# Designing a nanobody against RaiA

The target is the ribosome-associated translation inhibitor RaiA from a Candidatus Woesearchaeota archaeon.

Target sequence: MAIKYVGVNKLADVQQASVIKISNKYYEKIARCLKKEVDVSLQIKLEDVEGKRERFHIRIQVDQPSRLLRSHAAEWDLNMSLHKAYEAILREIEHKFRTKPLKWRSLIKRQQKDEL

Starting nanobody, numbered sequentially along the chain: QVQLQESGGGLVQAGGSLRLSCAASGHTDSTNSYGWFRQAPGKEREFVGAIGVLLGRTSYADSVKDRFTISRDNAKNTVYLEMNNLKPEDTAVYYCAATEWYHVRTYIEEHYEYWGQGTQVTVSS

Computed backbone of the complex, before any changes:
């Protein structure tokens, strides 16, 4: 399991924790659909509108032997933007690979790793 | 692209303390994890501990747990290894390592893309 975060360290600690928690849950789903461990890259950029608003631009990339899977979302709410970007990845997997989620009950448990 | 420089090694008596520093430079904004490894003469390099850039979470090898502490100063791009209650078996060259990836298995040295040149720690009886 490998996730690369870009631009996340500039967020508040509460937001960083949300990014990690949500990303770990979706990683489990992505790996289950693809039936293997994959490398996932998540980039967050903040759009400053009139010096006060923050819009969360999120880009997700999943490495595949045959092709890269990519998505993007931009929302005023961080969690909404994360969910939309990850759900777009899952939708692409189901559509393009016609995969069903497997019972990967133990993918995370078998690796038995503490999160950093 | 990322350069790592260890410092703070030296000679210390058993039971003593030492603090190592790892200064990171270059394209550090894509670095997600730092690790400390050590290699005693005639032995394989072994994992000591790691720290994640996000939230500063740490993990340690069992042999150093509760004696060693890893911390990071984000403003200085510097990672520290605080070593307390040192033992002769802690004698080794200590290496700082970094990766652009958050790996669940922090102890696997092949996951680390960047390495410092090491600093010698010698613990006398």
């Amino acid at each position: 399991m490998a996730i690369k975060y870009v631009g996340v360290n500039k967020l508040a600690d509460v937001q960083q924790a949300s990014v990690i928690k949500i990303s770990n849950k979706y990683y489990e789903k992505i790996a289950r659909c693809l039936k293997k461990e994959v490398d996932v890259s998540l980039q967050i950029k903040l759009e400053d509108v009139e010096g006060k608003r923050e819009r969360f631009h999120i880009r997700i990339q999943v490495d595949q032997p045959s092709r890269l899977l990519r998505s993007h979302a931009a929302e005023w709410d961080l969690n909404m933007s994360l969910h939309k970007a990850y759900e777009a990845i899952l939708r692409e997997i189901e559509h393009k690979f016609r995969t069903k989620p497997l019972k990967w009950r133990s993918l995370i448990k078998r690796q038995q790793k503490d999160e950093l | 692209q990322v350069q790592l420089q260890e410092s703070g090694g030296g000679l210390v008596q058993a039971g003593g303390s030492l603090r190592l520093s790892c200064a990171a430079s270059g394209h550090t904004d894509s670095t997600n994890s730092y690790g400390w490894f050590r290699q005693a003469p005639g032995k394989e390099r072994e994992f000591v501990g790691a720290i994640g850039v996000l939230l500063g979470r740490t993990s340690y090898a069992d042999s150093v747990k509760d004696r060693f502490t890893i911390s990071r100063d984000n403003a200085k791009n510097t990672v520290y290894l605080e070593m307390n209650n040192l033992k002769p078996e802690d004698t080794a060259v200590y290496y700082c390592a970094a990766t652009e990836w958050y790996h669940v298995r922090t102890y696997i040295e092949e996951h680390y893309e960047y390495w410092g040149q090491g600093t010698q720690v010698t613990v006398s009886s």

Every structure and binding outcome here comes from computational prediction, and none has been measured.

## The binder's CDR3 and CDR2 loops

Round 1. What does Y107->F, in the binder's CDR3, do to the starting design?

Prediction: The variant ranks about the same, so the starting design remains the parent sequence. The change removes a hydroxyl and keeps the ring. Neither version is placed reliably on the target, so there are no contacts to compare.

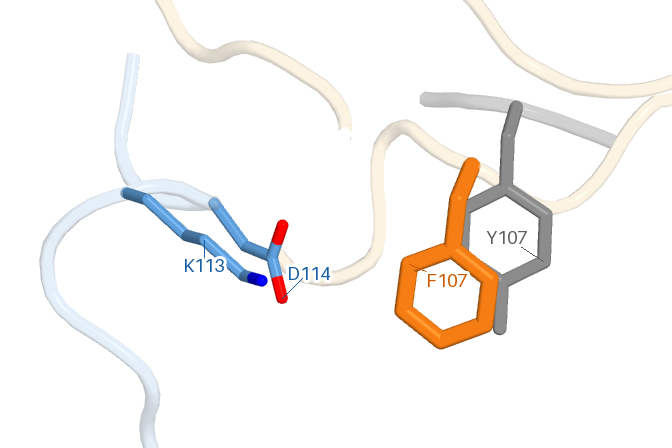
Y107->F with target K113 and D114, showing the old side chain in gray, the new one in orange and target residues in blue. In every panel, a dashed line is a polar contact in that particular model; a bond that most other predictions lack is treated as absent in the text.

Round 2. How does L55->Y fare in CDR2?

Prediction: It ranks lower and is dropped. A branched aliphatic side chain becomes a larger aromatic one, and the binding position stays uncertain.

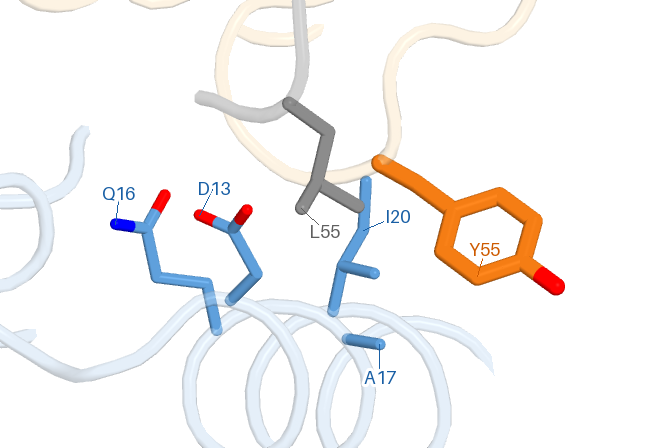
L55->Y with target D13, Q16, A17 and I20.

Round 3. What happens when L55->V in CDR2 is paired with V104->P in CDR3?

Prediction: The pair ranks lower and is not kept. Valine shortens one side chain, while proline restricts the backbone of the other loop. With no dependable model of the complex, the loss cannot be assigned to either change.

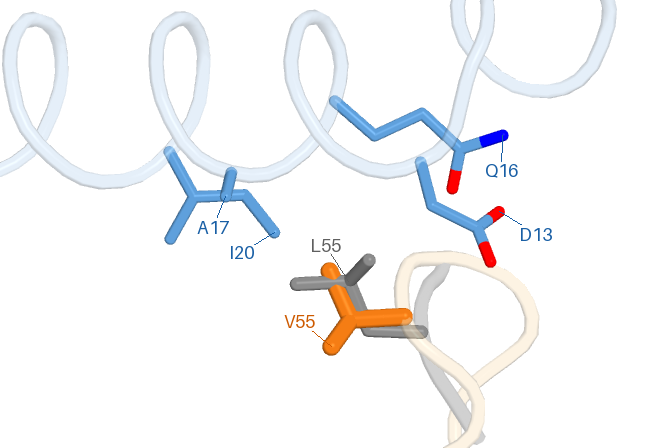
L55->V with target D13, Q16, A17 and I20.

Round 4. How does the design respond to Y102->K in CDR3?

Prediction: Lysine ranks lower than tyrosine. A flat ring gives way to a flexible, positively charged chain, and the binder still has no settled place on the target.

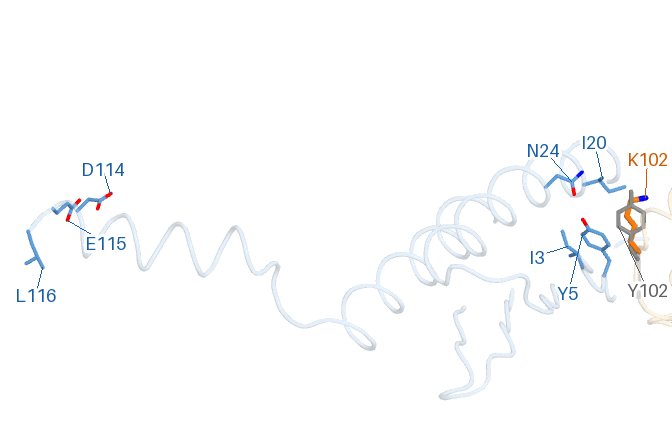
Y102->K with target residues including I3, Y5, I20 and N24.

Round 5. What about the opposite charge, Y102->D?

Prediction: This also ranks lower, and the parent sequence stands. Losing with either charge suggests that the position favors tyrosine's ring, although the complex remains too uncertain to show why.

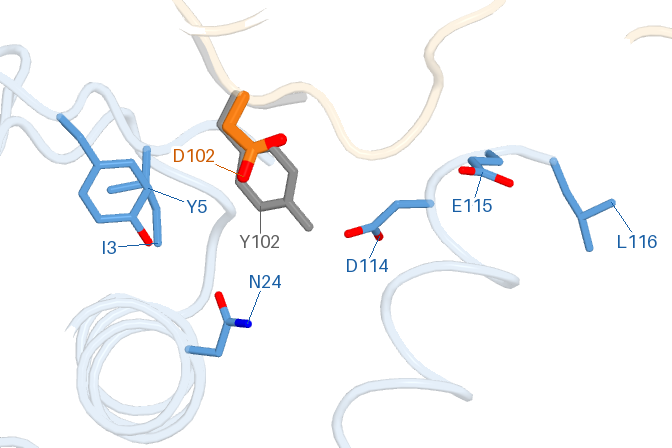
Y102->D with target residues including I3, Y5 and N24.

Round 6. What follows from making V104->R and R105->D together in CDR3?

Prediction: The design ranks far higher and becomes the parent sequence. A well-defined complex appears where there was none. Binder R104 lies against target M1 and forms a salt bridge with E28, on a target helix, while binder D105 makes no lasting contact.

Arginine suits such a site because its long stem can pack against methionine while its charged tip reaches a carboxylate. That may anchor the loop, but the changes arrive together, and replacing the positive charge at 105 could matter too.

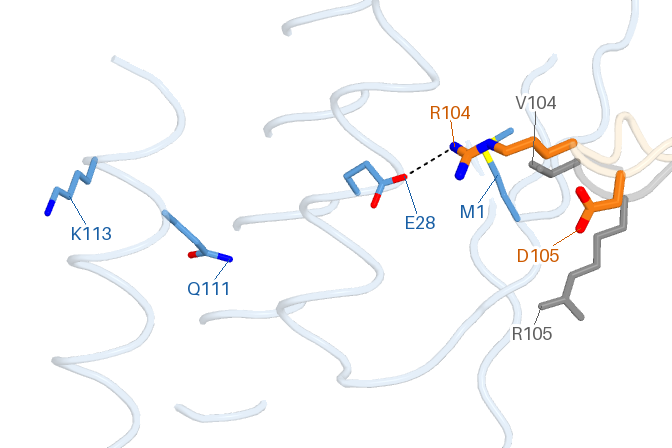
V104->R and R105->D with target M1, E28, Q111 and K113.

## CDR1 and CDR2 at the target surface

Round 7. What is the effect of N32->W in CDR1?

Prediction: The variant ranks far lower and is discarded. Binder N32 hydrogen-bonds to the backbone of Y5, in a target strand, whereas the tryptophan version has no reliable placement. So large a ring may not fit this close to the strand.

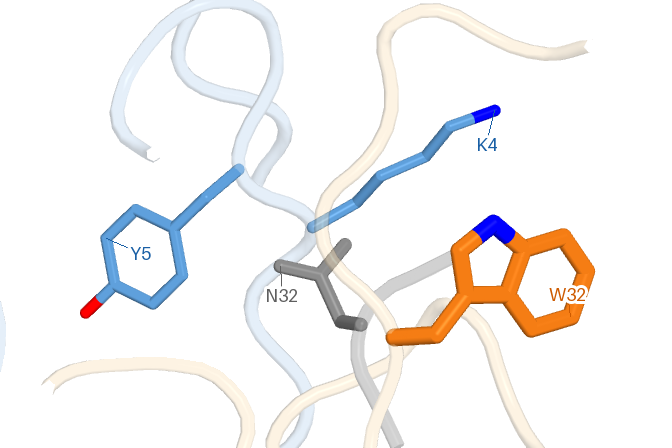
N32->W with target K4 and Y5.

Round 8. How does L54->F in CDR2 compare with the parent sequence?

Prediction: It ranks far lower, so leucine stays. Binder L54 nestles among target Y5, V8, N9 and I20, where strand and helical residues meet. With phenylalanine the complex becomes uncertain. Both side chains are hydrophobic, so the likely problem is the size and rigidity of the ring.

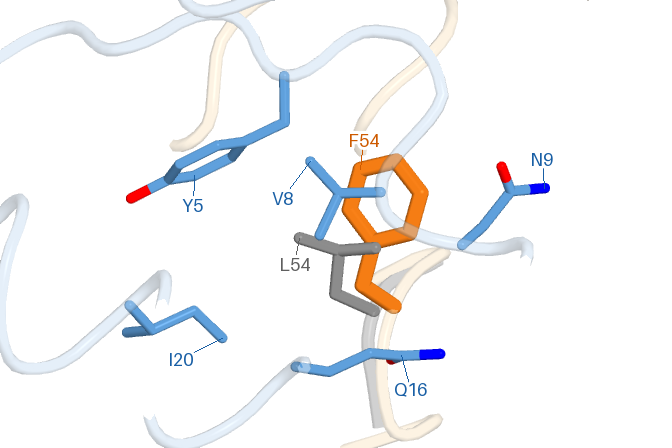
L54->F laid onto the parent sequence's pose, with target Y5, V8, N9, Q16 and I20.

Round 9. Where do N32->L and S33->G, both in CDR1, leave the design?

Prediction: Together they rank far lower and are set aside. Binder S33 has no persistent target contact to lose, but leucine cannot make the side-chain hydrogen bonds available to N32, and glycine may loosen the loop. Either could account for the loss of a defined complex.

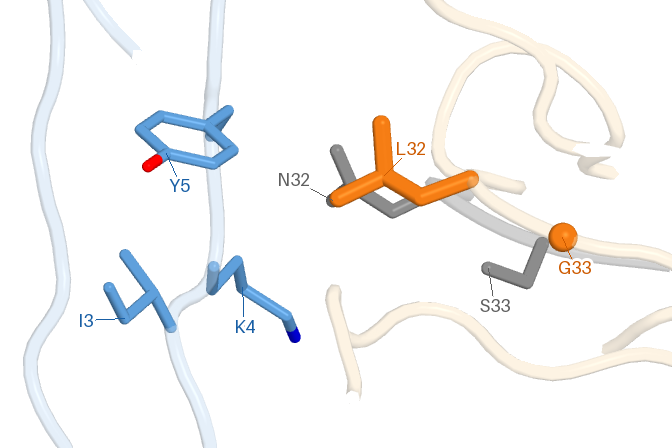
N32->L and S33->G with target I3, K4 and Y5.

Round 10. What does L55->Y do in the current parent sequence?

Prediction: Here it ranks far lower and is again dropped. Binder L55 rests on D13, Q16, A17 and I20 along a target helix, and its backbone hydrogen-bonds to Q16. Tyrosine leaves no trustworthy arrangement, perhaps because its ring cannot lie as closely against the helix.

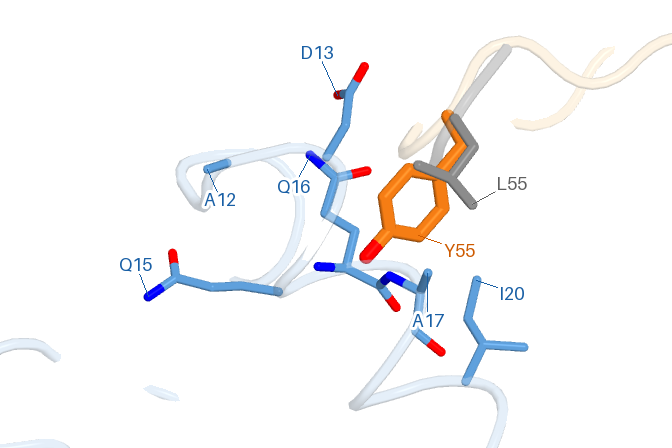
L55->Y laid onto the parent sequence's pose, with target residues including D13, Q16, A17 and I20.

## CDR3 and CDR2 along the target's strand and helix

Round 11. How does H103->F in CDR3 turn out?

Prediction: Phenylalanine ranks lower, and histidine is retained. Binder H103 only grazes target M1 and A2, yet replacing it makes the complex uncertain. Such light contact explains little, though a polar ring may suit the exposed start of the target chain better than a greasy one.

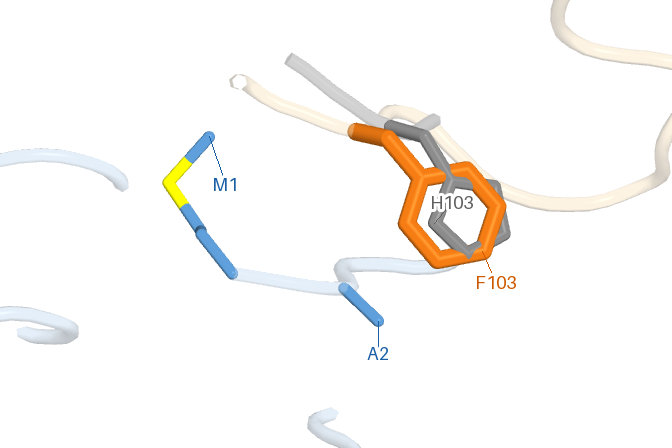
H103->F with target M1 and A2.

Round 12. What comes of Y102->F, next door in CDR3?

Prediction: The change ranks lower and is not carried forward. Either ring sits against target M1 and Y5, and both versions keep a backbone-to-backbone hydrogen bond with target I3. The contacts do not explain the difference, but tyrosine's hydroxyl appears to be worth keeping.

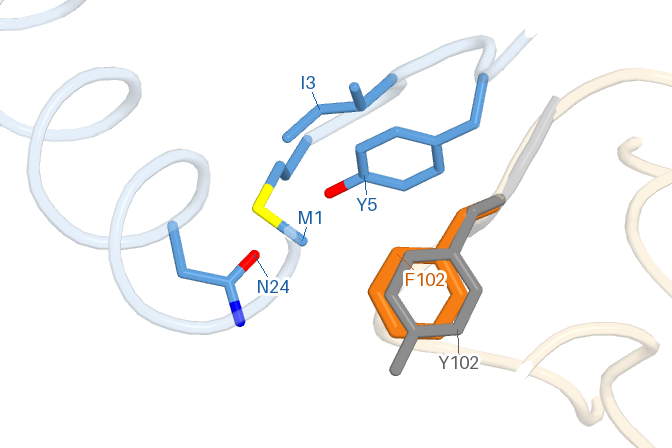
Y102->F with target M1, I3, Y5 and N24.

Round 13. What happens with L55->F in CDR2 and W101->Y in CDR3?

Prediction: The combination ranks far lower, leaving the parent sequence in place. Binder L55 lines the target helix, and binder W101 spreads over target strand residues A2, I3, K4 and D39. The variant has no dependable binding position. Phenylalanine may crowd the helix, or tyrosine may cover the strands less well, and this round cannot separate the two.

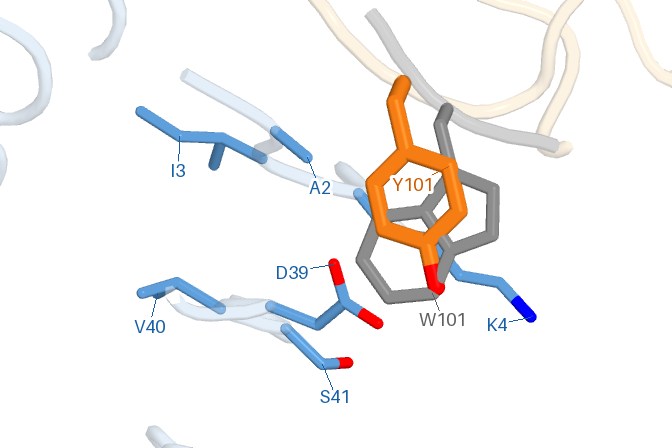
W101->Y with target A2, I3, K4, D39, V40 and S41.

## CDR2, then CDR1

Round 14. How does the design take G52->R in CDR2?

Prediction: It ranks far higher and becomes the new parent sequence. Neither glycine nor arginine at this position holds a contact with the target, but binder Y102 now also packs against target I20. The benefit seems indirect: arginine may support the neighboring loops or restrict a backbone that glycine leaves flexible.

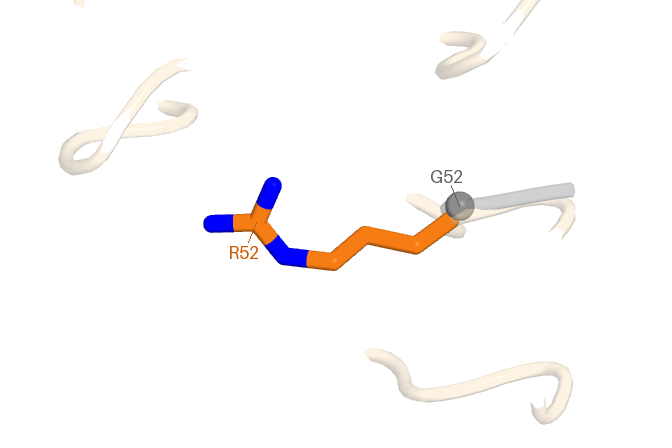
G52->R, with no target residue close enough to be drawn.

Round 15. What does L55->R do in the same loop?

Prediction: This variant ranks far lower and is rejected. Leucine's packing along the target helix and its backbone hydrogen bond to Q16 give way to an uncertain complex, even though target D13 offers a possible charge partner. Given the other losses at this position, the patch seems to favor leucine's particular shape and nonpolar surface.

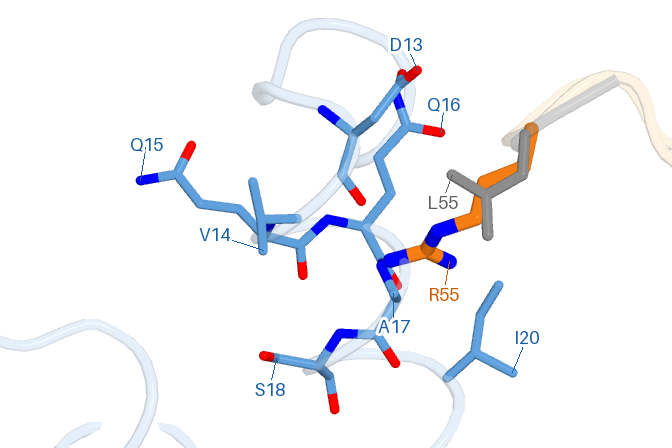
L55->R laid onto the parent sequence's pose, with target residues including D13, Q16, A17 and I20.

Round 16. What is the result of N32->S in CDR1?

Prediction: Serine ranks higher and is carried forward. Binder N32 packs against target Y5 and hydrogen-bonds to its backbone, while S32 makes no steady contact, so the contacts do not account for the gain. Since the tryptophan and leucine variants rank far lower, a small polar residue may simply fit best here.

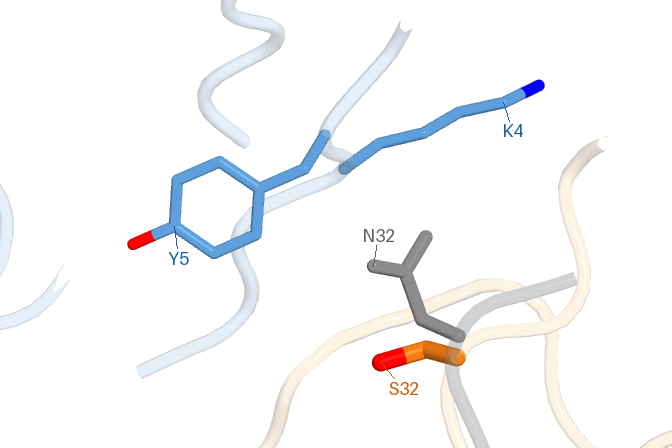
N32->S with target K4 and Y5.

## What the target wants from a binder

The best design carries N32->S, G52->R, V104->R and R105->D. It ranks far higher than the start, and its interface is predicted with confidence.

Final sequence: QVQLQESGGGLVQAGGSLRLSCAASGHTDSTSSYGWFRQAPGKEREFVGAIRVLLGRTSYADSVKDRFTISRDNAKNTVYLEMNNLKPEDTAVYYCAATEWYHRDTYIEEHYEYWGQGTQVTVSS

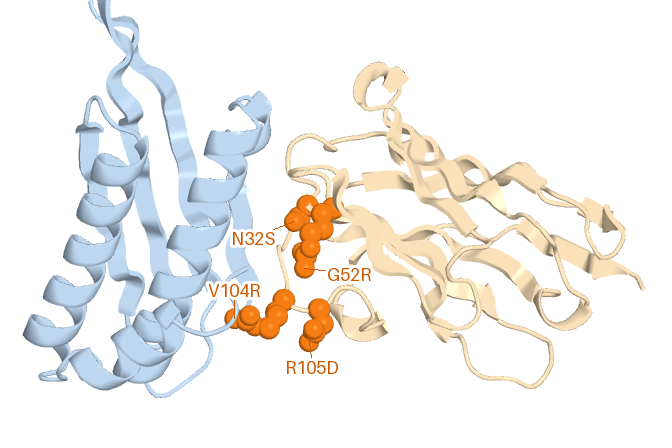
The whole final complex, with the target in pale blue, the binder in pale orange and side chains that differ from the start as orange spheres.

The predictions favor a CDR3 that follows the target's first strand, with aromatic side chains in the middle and charges at either end. Binder E100 forms a salt bridge with target K4, though no round tests it, and binder W101 covers target A2, I3, K4 and D39. Binder Y102 packs against target M1, I3, Y5 and I20 and pairs its backbone with I3. Binder H103 hydrogen-bonds to the backbone of target M1, while binder R104, introduced together with D105, lies against M1 and pairs with target E28.

In CDR2, the predictions favor leucine at both 54 and 55. Binder L54 fits among target Y5, V8, N9 and I20, and binder L55 lies along target D13, Q16 and A17, with a backbone hydrogen bond to Q16. Arginine at binder position 52 and serine at 32 are preferred even without steady target contact.

On the binder, the predictions argue against bulky hydrophobic residues at 32, an aromatic ring at 54 or 55, arginine at 55, phenylalanine at 102 or 103, and a charged residue at 102.